Side-chain substitutions in a nanobody against an Acinetobacter DUF2147 protein

The target is a DUF2147 domain-containing protein from Acinetobacter.

Target sequence: MFLKWILLLALNSTMYQMAFAQDMNDLSGLWKVIDDKSGFTLVKIKITKQDRNSYNGNIVEAFNPPNAPAKNLSGLTGFQLLTGLQQNLNNPKSFSKGKVIDPAINQLYEVNGKLNTKGTVLILRSNSDEEKAGRKLSWIRMK

Starting nanobody, numbered sequentially along the chain: DVQLVESGGGLVQPGGSLRLSCAASESIASIRSLAWYRQGPGEQRELVAVIFSDGFTSYADSVKGRFTISRDNAKNMVYLLMSNLRPEDTAVYYCNRLMYGPWGQGTQVTVSS

Structure prediction before any mutation:
């Protein structure tokens, strides 16, 4: 009877720790969208899981760059910036088929994503053959 | 510079529908993105919907599933079909290129019982 209690506590603790580990591959939560050149935070976005492996992201806060032409980003709150980014079930740090509206240059990109080992940086890259410059966006998970 | 003129606003009961129109002075076929914004009483102007030249659309959460943006390049028109209207949708609605500075007069939508 006493040994069975120890095993139940150990199993519950292990499952709890495993759930926390899998959260690092889950994009759900708050992220900063960074301007690559300046490092300025353009928007804070809330990523939510839609289905098994699909993510959307909506703006929760937008910031006007201090030295940019007079762009007012504050009207973007609530807007869906990221649409349909799909996690690869066999490689959970790899993502594809996302659509991203880049608020800095008002461009639409189809992107692939790579999550770093710690799950704190999401790199989104354009995968369109029409995009000669190649677009890289770095999104930083907030605490 | 493209001139964009909004129309089709009016008074409507909650649950009603309206279709807003945006007439362009020039061809919109080459314009990458066109959008509807709105500004309610005492509020900042907010982005409501965007449509890109390839047909991709995106919406604010507050209108998703109720509003539909469309474009007709042959007629140089942008539309916003609004369904299941709510009092909080009351605003002046503006059509513009995405993140473009100059604004037209807009069209008033009032949702009231």
């Amino acid at each position: 009877m006493f040994l069975k209690w120890i095993l139940l506590l150990a199993l519950n603790s292990t499952m709890y720790q495993m759930a926390f580990a899998q959260d690092m591959n889950d994009l759900s939560g708050l992220w900063k969208v960074i301007d690559d050149k300046s490092g300025f935070t353009l928007v804070k976005i809330k990523i939510t899981k839609q289905d098994r492996n699909s993510y959307n992201g909506n703006i929760v806060e937008a910031f006007n760059p201090p030295n940019a032409p007079a762009k007012n980003l504050s009207g973007l709150t609530g807007f869906q910036l990221l649409t349909g980014l799909q996690q690869n079930l066999n490689n959970p740090k790899s993502f594809s088929k996302g659509k991203v509206i880049d608020p800095a240059i008002n461009q639409l990109y189809e992107v692939n994503g790579k999550l770093n080992t710690k799950g704190t940086v999401l790199i989104l890259r354009s995968n369109s053959d029409e995009e000669k410059a190649g677009r890289k966006l770095s999104w930083i998970r907030m605490k | 510079d493209v001139q964009l003129v909004e129309s089709g606003g009016g008074l409507v009961q909650p649950g009603g529908s309206l279709r807003l129109s945006c007439a362009a002075s020039e061809s919109i076929a080459s314009i990458r993105s066109l959008a509807w914004y709105r500004q309610g009483p005492g509020e900042q102007r907010e982005l409501v919907a965007v449509i890109f030249s390839d047909g991709f659309t995106s919406y604010a959460d507050s209108v998703k599933g109720r509003f539909t943006i469309s474009r007709d390049n042959a007629k140089n028109m942008v539309y916003l079909l609004m369904s299941n209207l709510r009092p909080e949708d009351t605003a002046v609605y503006y059509c513009n290129r995405l993140m473009y500075g100059p604004w037209g007069q807009g069209t008033q939508v009032t949702v009231s019982s």

All structures and effects on binding described here are computational predictions, and none has been measured.

1. My read on F52I/Y59F is a probable large loss in predicted affinity. In the starting design, binder Phe52 in CDR2 rests against target Ile101 and Leu108, while binder Tyr59 forms a backbone hydrogen bond with target Gln80. The variant has no reliably modelled pose. Isoleucine may cover the two aliphatic side chains less well than a flat ring does, although the substitutions cannot be judged separately.

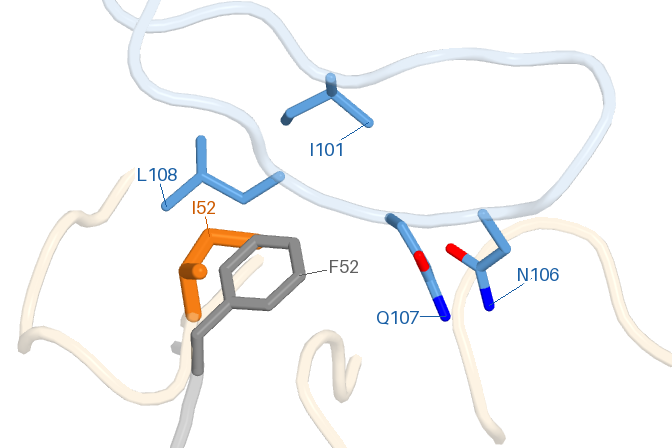
F52I beside target Ile101, Asn106, Gln107 and Leu108, with the old side chain gray, the new one orange and target residues blue. Dashes in these pictures mark polar contacts in a single prediction; only those that persist from model to model count as bonds in the text.

2. For F56Y/S58A, the predicted effect on binding is strongly unfavorable. In CDR2, binder Phe56 lies across target Thr83, Lys99, Ile101 and Leu108. Binder Ser58 touches target Phe79 and hydrogen bonds to the backbone of target Gln80. No dependable complex emerges. Alanine lacks serine's hydroxyl, and tyrosine brings one to a largely nonpolar contact, so either could be responsible.

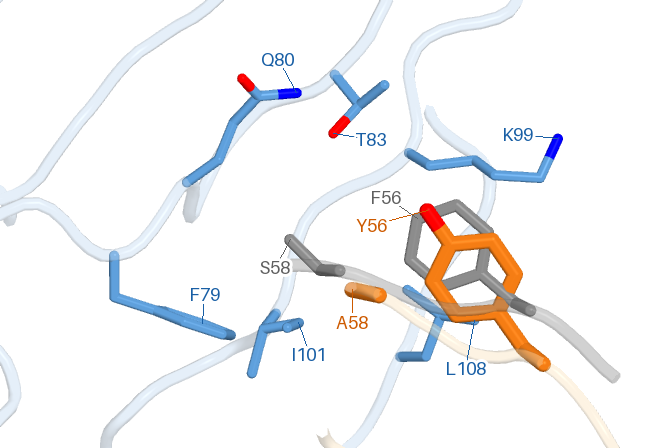
F56Y/S58A with target Phe79, Gln80, Thr83, Lys99, Ile101 and Leu108.

3. Compared with the running best, still the starting design, the binder carrying F52Y/M99L shows a large predicted loss of affinity. Binder Met99 in CDR3 only grazes target Asn72, Leu73 and Leu76, whereas binder Phe52 sits firmly on target Ile101 and Leu108. The variant's placement is uncertain. A hydroxyl may be hard to accommodate at position 52, though a cost from branched leucine at 99 is also possible.

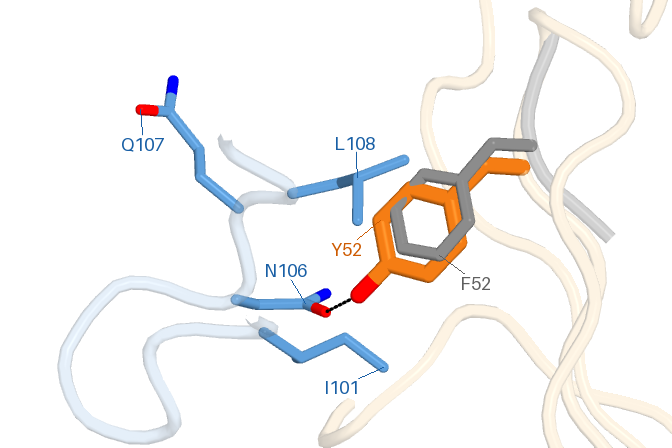
F52Y with target Ile101, Asn106, Gln107 and Leu108.

4. Following V50R/F56Y, the binder is expected to hold the target much less tightly. Binder Val50 in CDR2 makes a compact hydrophobic contact with target Phe79, and the variant cannot be placed with confidence. Burying a long, charged arginine there would plausibly be costly. Tyrosine again replaces binder Phe56, however, and could account for this loss as well as that of variant 2.

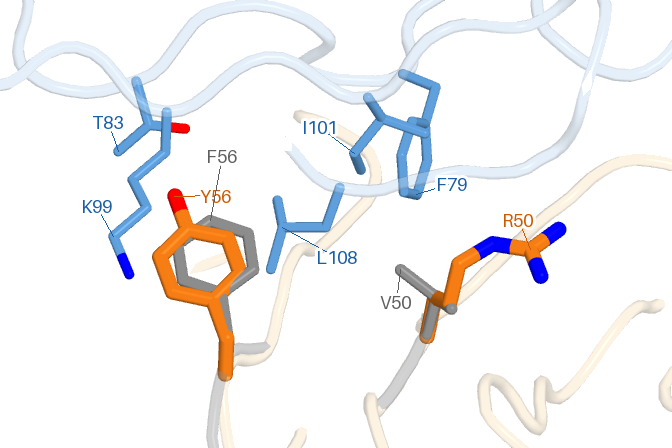
V50R/F56Y laid onto the earlier design's pose, with target Phe79, Thr83, Lys99, Ile101 and Leu108.

5. I read R32Y/V50L as a likely steep fall in computed affinity. Binder Arg32 in CDR1 lies against target Gln107, and binder Val50 against target Phe79. The model settles on no clear arrangement for the variant. Leucine keeps position 50 hydrophobic but may need more room than is available, while tyrosine trades the flexibility and charge of arginine for a rigid ring.

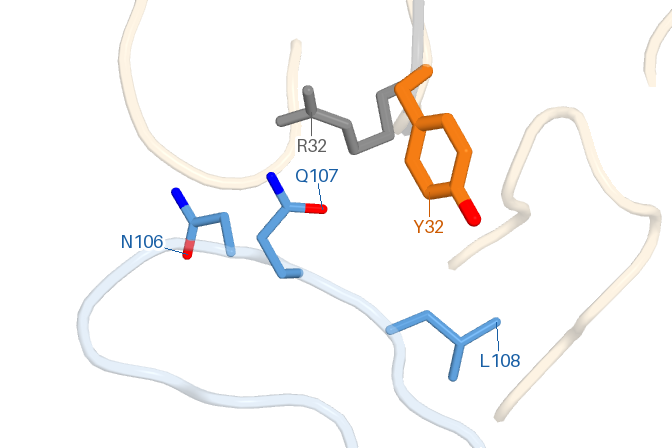
R32Y laid onto the earlier design's pose, with target Asn106, Gln107 and Leu108.

6. S58Y/L98F is predicted to be highly unfavorable for binding. It places aromatic rings where binder Ser58 meets target Phe79 and Gln80, and where binder Leu98 in CDR3 meets target Asn106. No trustworthy pose results. Crowding at either site is a reasonable inference, and tyrosine is unlikely to reproduce serine's short reach to the target backbone.

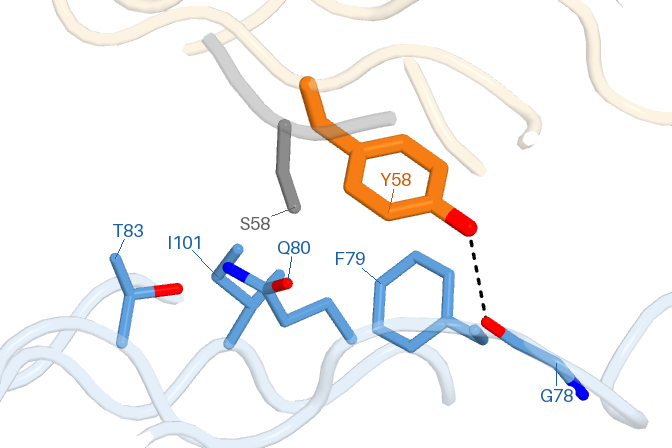
S58Y with target Gly78, Phe79, Gln80, Thr83 and Ile101.

7. Relative to the running best, F52W/F56N brings a large drop in predicted affinity. The binder's two phenylalanines share target Ile101 and Leu108, forming a joint hydrophobic cover over this strand surface. The variant enlarges one ring and replaces the other with a small amide, and its binding mode is unresolved. Extra bulk at 52 apparently does not make up for the surface removed at 56, and may itself interfere.

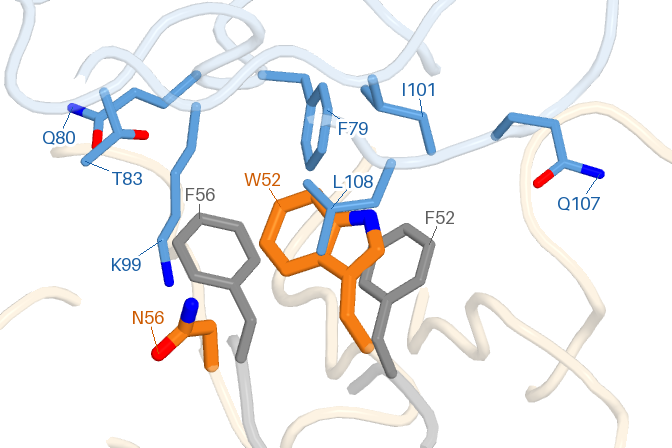
F52W/F56N with target residues including Thr83, Lys99, Ile101, Gln107 and Leu108.

8. With Y59L/L98Y, the binder is expected to bind far more weakly. Binder Tyr59 holds target Gln80 through its backbone, which leucine could in principle also do. Tyrosine at binder position 98 puts a large ring where leucine meets target Asn106. No convincing pose is obtained, and the parallel with variant 6 suggests, without proving, that position 98 has little room for an aromatic group.

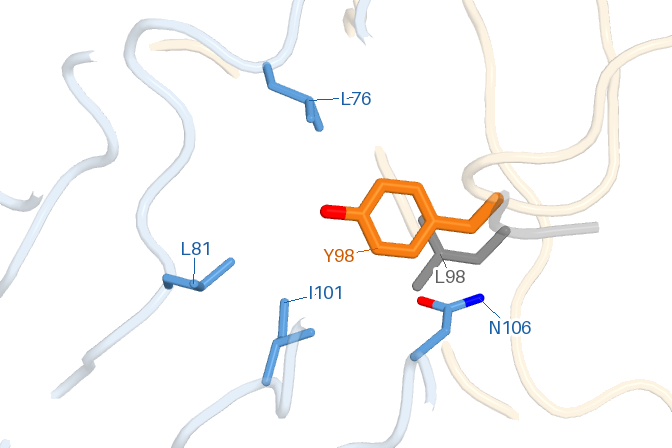
L98Y with target Leu76, Leu81, Ile101 and Asn106.

9. My read on I31L/L98S is a probable large gain in predicted affinity. Binder residue 31 in CDR1 has no persistent target contact in either form. Binder Ser98 touches target Ile105, where leucine touched Asn106, and three hydrogen bonds appear nearby: binder Arg32 to the target's Ile105 backbone, binder Ser33 to its Asn106 backbone, and framework Tyr37 to Asn106. The smaller side chain plausibly lets this stretch of the target settle against polar partners, though an indirect contribution from Leu31 is not excluded. Both substitutions are carried forward in the new running best.

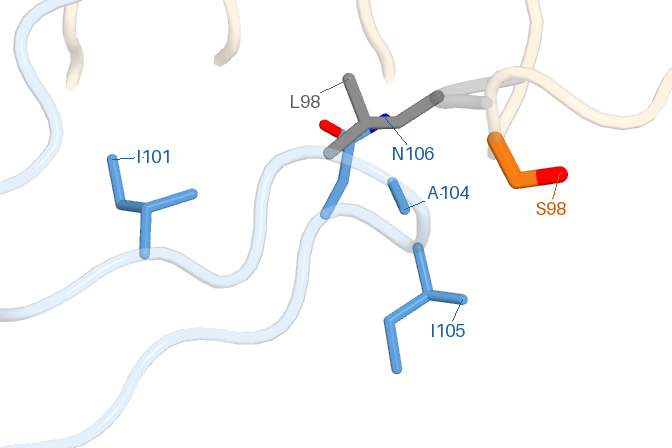
L98S with target Ile101, Ala104, Ile105 and Asn106.

10. For A35N/F52Y, the computed effect on binding is strongly unfavorable. Binder residue 35 in CDR1 only brushes target Asn106, as alanine or asparagine. In the running best, binder Phe52 reaches target Ile101, Asn106, Gln107 and Leu108, but tyrosine retains only Ile101 and Leu108. The hydrogen bond from binder Tyr37 to target Asn106 disappears, as do the contacts of binder Arg32 with target Gln107 and binder Leu47 with target Pro103. A new contact between binder Met99 and target Leu76 does not compensate. Either added polar group may disturb the fit around Asn106.

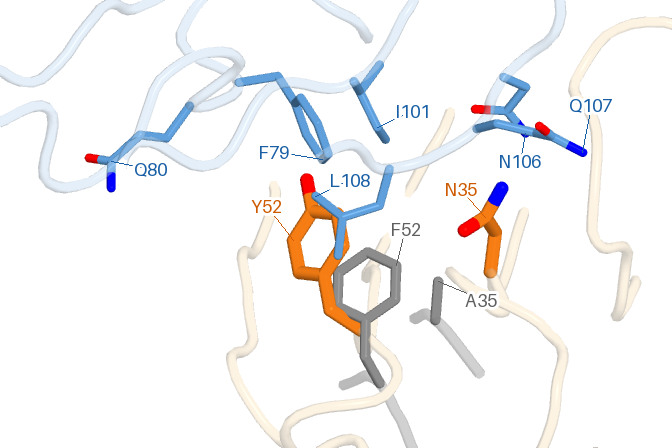
A35N/F52Y with target Phe79, Gln80, Ile101, Asn106, Gln107 and Leu108.

11. Against the running best, the binder carrying L31I/S98M shows a large loss of modelled affinity. It restores the original residue at binder position 31, which lacks a stable target contact, and replaces the serine beside target Ile105 with methionine. The pose becomes unreliable. Even a flexible side chain may be too large at 98, although the reversion at 31 could also matter.

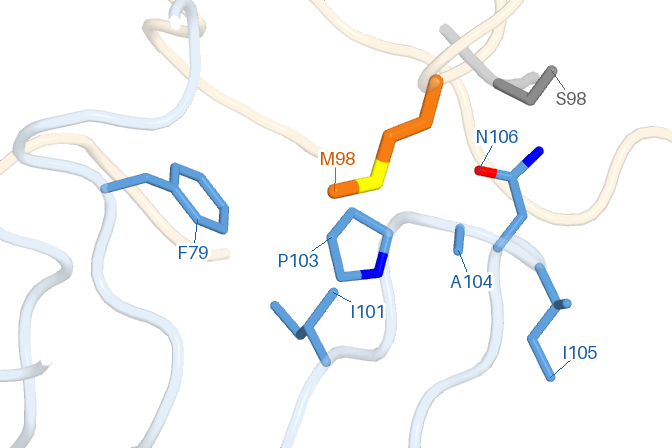
S98M with target Phe79, Ile101, Pro103, Ala104, Ile105 and Asn106.

12. Following S33A/S98M, the binder is predicted to bind much less tightly. Binder Ser33 hydrogen bonds to the backbone of target Asn106, and alanine has no hydroxyl to offer there. The complex is again poorly defined. Because Leu31 is retained this time, methionine beside target Ile105 is the common suspect in this variant and the previous one, and the separate cost of S33A remains unknown.

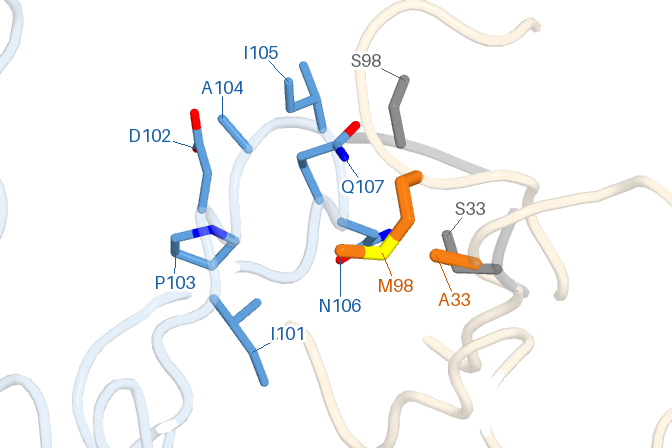
S33A/S98M laid onto the earlier design's pose, with target Ile101 through Gln107.

13. I read S33Y/Y59F as a likely large loss in predicted affinity. The binder shifts on the target. Its Tyr33 gives up serine's hydrogen bond to target Asn106 and only skims target Ile101, while its Phe59 loses the backbone link to target Gln80. Framework contacts also go: binder Tyr37 with target Asn106, Gln44 with Asn72, and Leu47 with Pro103. Bulk at 33 could explain the displacement, but Y59F also appears in variant 1 and cannot be cleared.

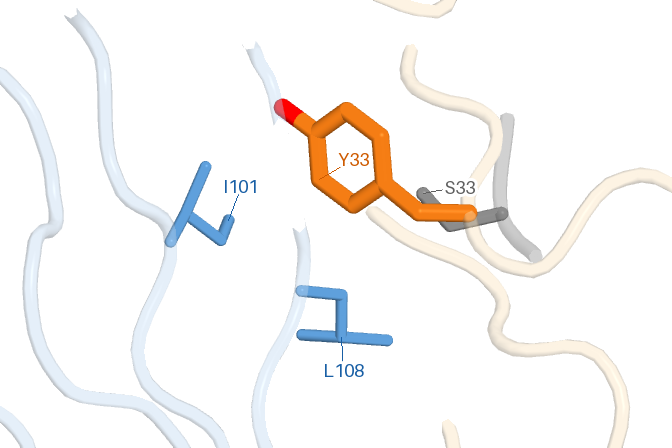
S33Y with target Ile101 and Leu108, the old binder laid onto the new pose.

14. S53R/Y59Q is predicted to be favorable for binding. Binder residue 53 in CDR2 makes no lasting target contact as serine or arginine, and binder Gln59 keeps tyrosine's backbone hydrogen bond with target Gln80. These contacts do not explain the gain. Both substitutions pass into the new running best.

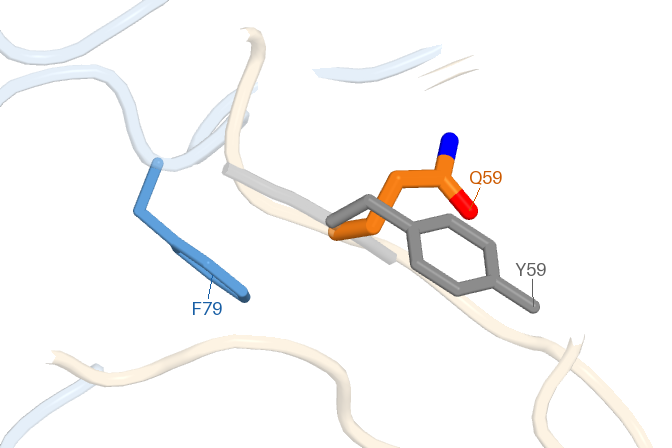
Y59Q with target Phe79.

15. Compared with the running best, R32H/V50W shows a large predicted loss of affinity. Binder Arg32 now hydrogen bonds to the backbones of target Ile105 and Asn106 and lies along Gln107, while binder Val50 touches target Phe79 and Asn106. No credible pose is found for the variant. Histidine offers less reach and fewer hydrogen bond donors than arginine, and tryptophan probably overfills the space that valine occupies.

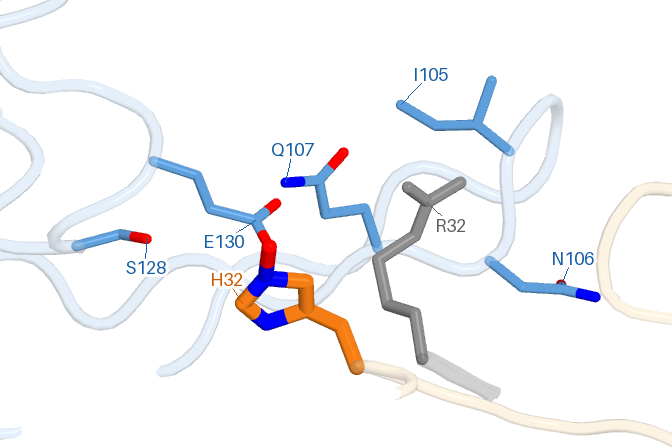
R32H with target Ile105, Asn106, Gln107, Ser128 and Glu130.

16. Following Q59Y/S98N, the binder is expected to bind about as tightly as the running best. Binder Tyr59 keeps the backbone hydrogen bond with target Gln80, and binder Asn98 touches target Ile105 as serine does. Unless opposing effects cancel, a second small polar residue suits position 98, and the gain in variant 14 may owe more to Arg53 than to Gln59. Neither substitution is kept.

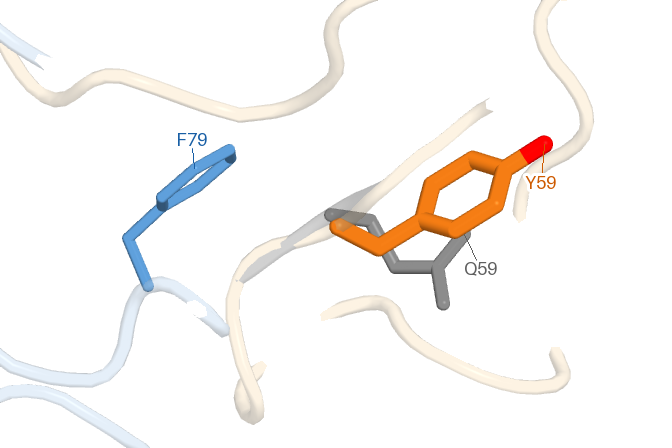
Q59Y with target Phe79.

17. My read on F56T/Y100F is a probable large loss in computed affinity. Binder Phe56 covers target Thr83, Lys99 and Leu108, and binder Tyr100 in CDR3 rests on target Ala104. The variant has no well-supported pose. Threonine is probably too short to span the surface under Phe56, though removing the hydroxyl at 100 may also contribute.

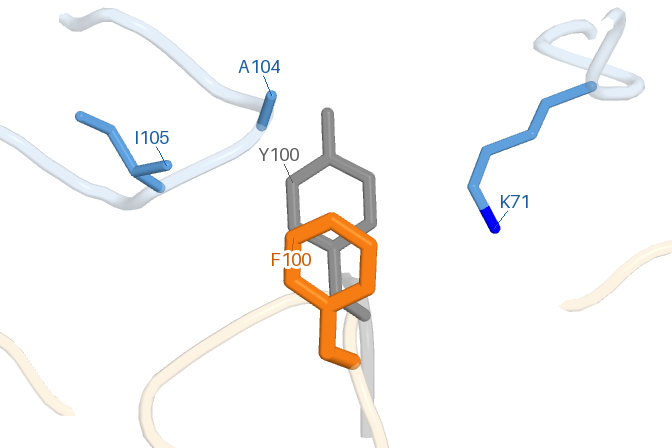
Y100F laid onto the earlier design's pose, with target Lys71, Ala104 and Ile105.

The best design overall is variant 14, which carries I31L/S53R/Y59Q/L98S and is predicted to bind much more strongly than the start, with a confidently modelled interface.

Final sequence: DVQLVESGGGLVQPGGSLRLSCAASESIASLRSLAWYRQGPGEQRELVAVIFRDGFTSQADSVKGRFTISRDNAKNMVYLLMSNLRPEDTAVYYCNRSMYGPWGQGTQVTVSS

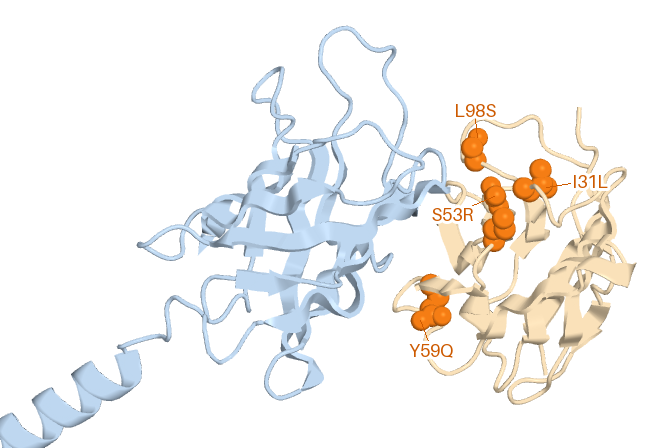
The final complex, with the target pale blue, the binder pale orange and the side chains that differ from the start as orange spheres.

The predictions favor a binder that surrounds target Ala104 to Gln107 with hydrogen bonding partners. Binder Arg32, Ser33 and Tyr37 supply these, together with the backbones of binder Arg97 and Met99, while binder Tyr100 rests on target Ala104. Binder position 98 appears to need a small polar side chain, serine or asparagine, in preference to leucine, methionine or an aromatic ring.

On the target strands bearing Thr83, Lys99, Ile101 and Leu108, the predictions favor phenylalanine at both binder positions 52 and 56. Against target Phe79 they favor compact Val50 and Ser58, supported by framework Leu47. Binder residues 47, 59 and 61 attach through backbone hydrogen bonds to target Gly75, Gln80 and Gly78, respectively, and position 59 accepts glutamine or tyrosine. Leu31 and Arg53 are worth retaining in the binder despite having no clear contact, and the like charges of binder Asp54 and target Glu110 remain an untested weak point.

The changes to avoid are added bulk at binder positions 33, 50, 58 and 98, and replacement of Arg32, Phe52 or Phe56, even tyrosine for phenylalanine. Since every variant changes two residues, these preferences are inferences from pairs, and are firmest where the same pattern recurs with different partners.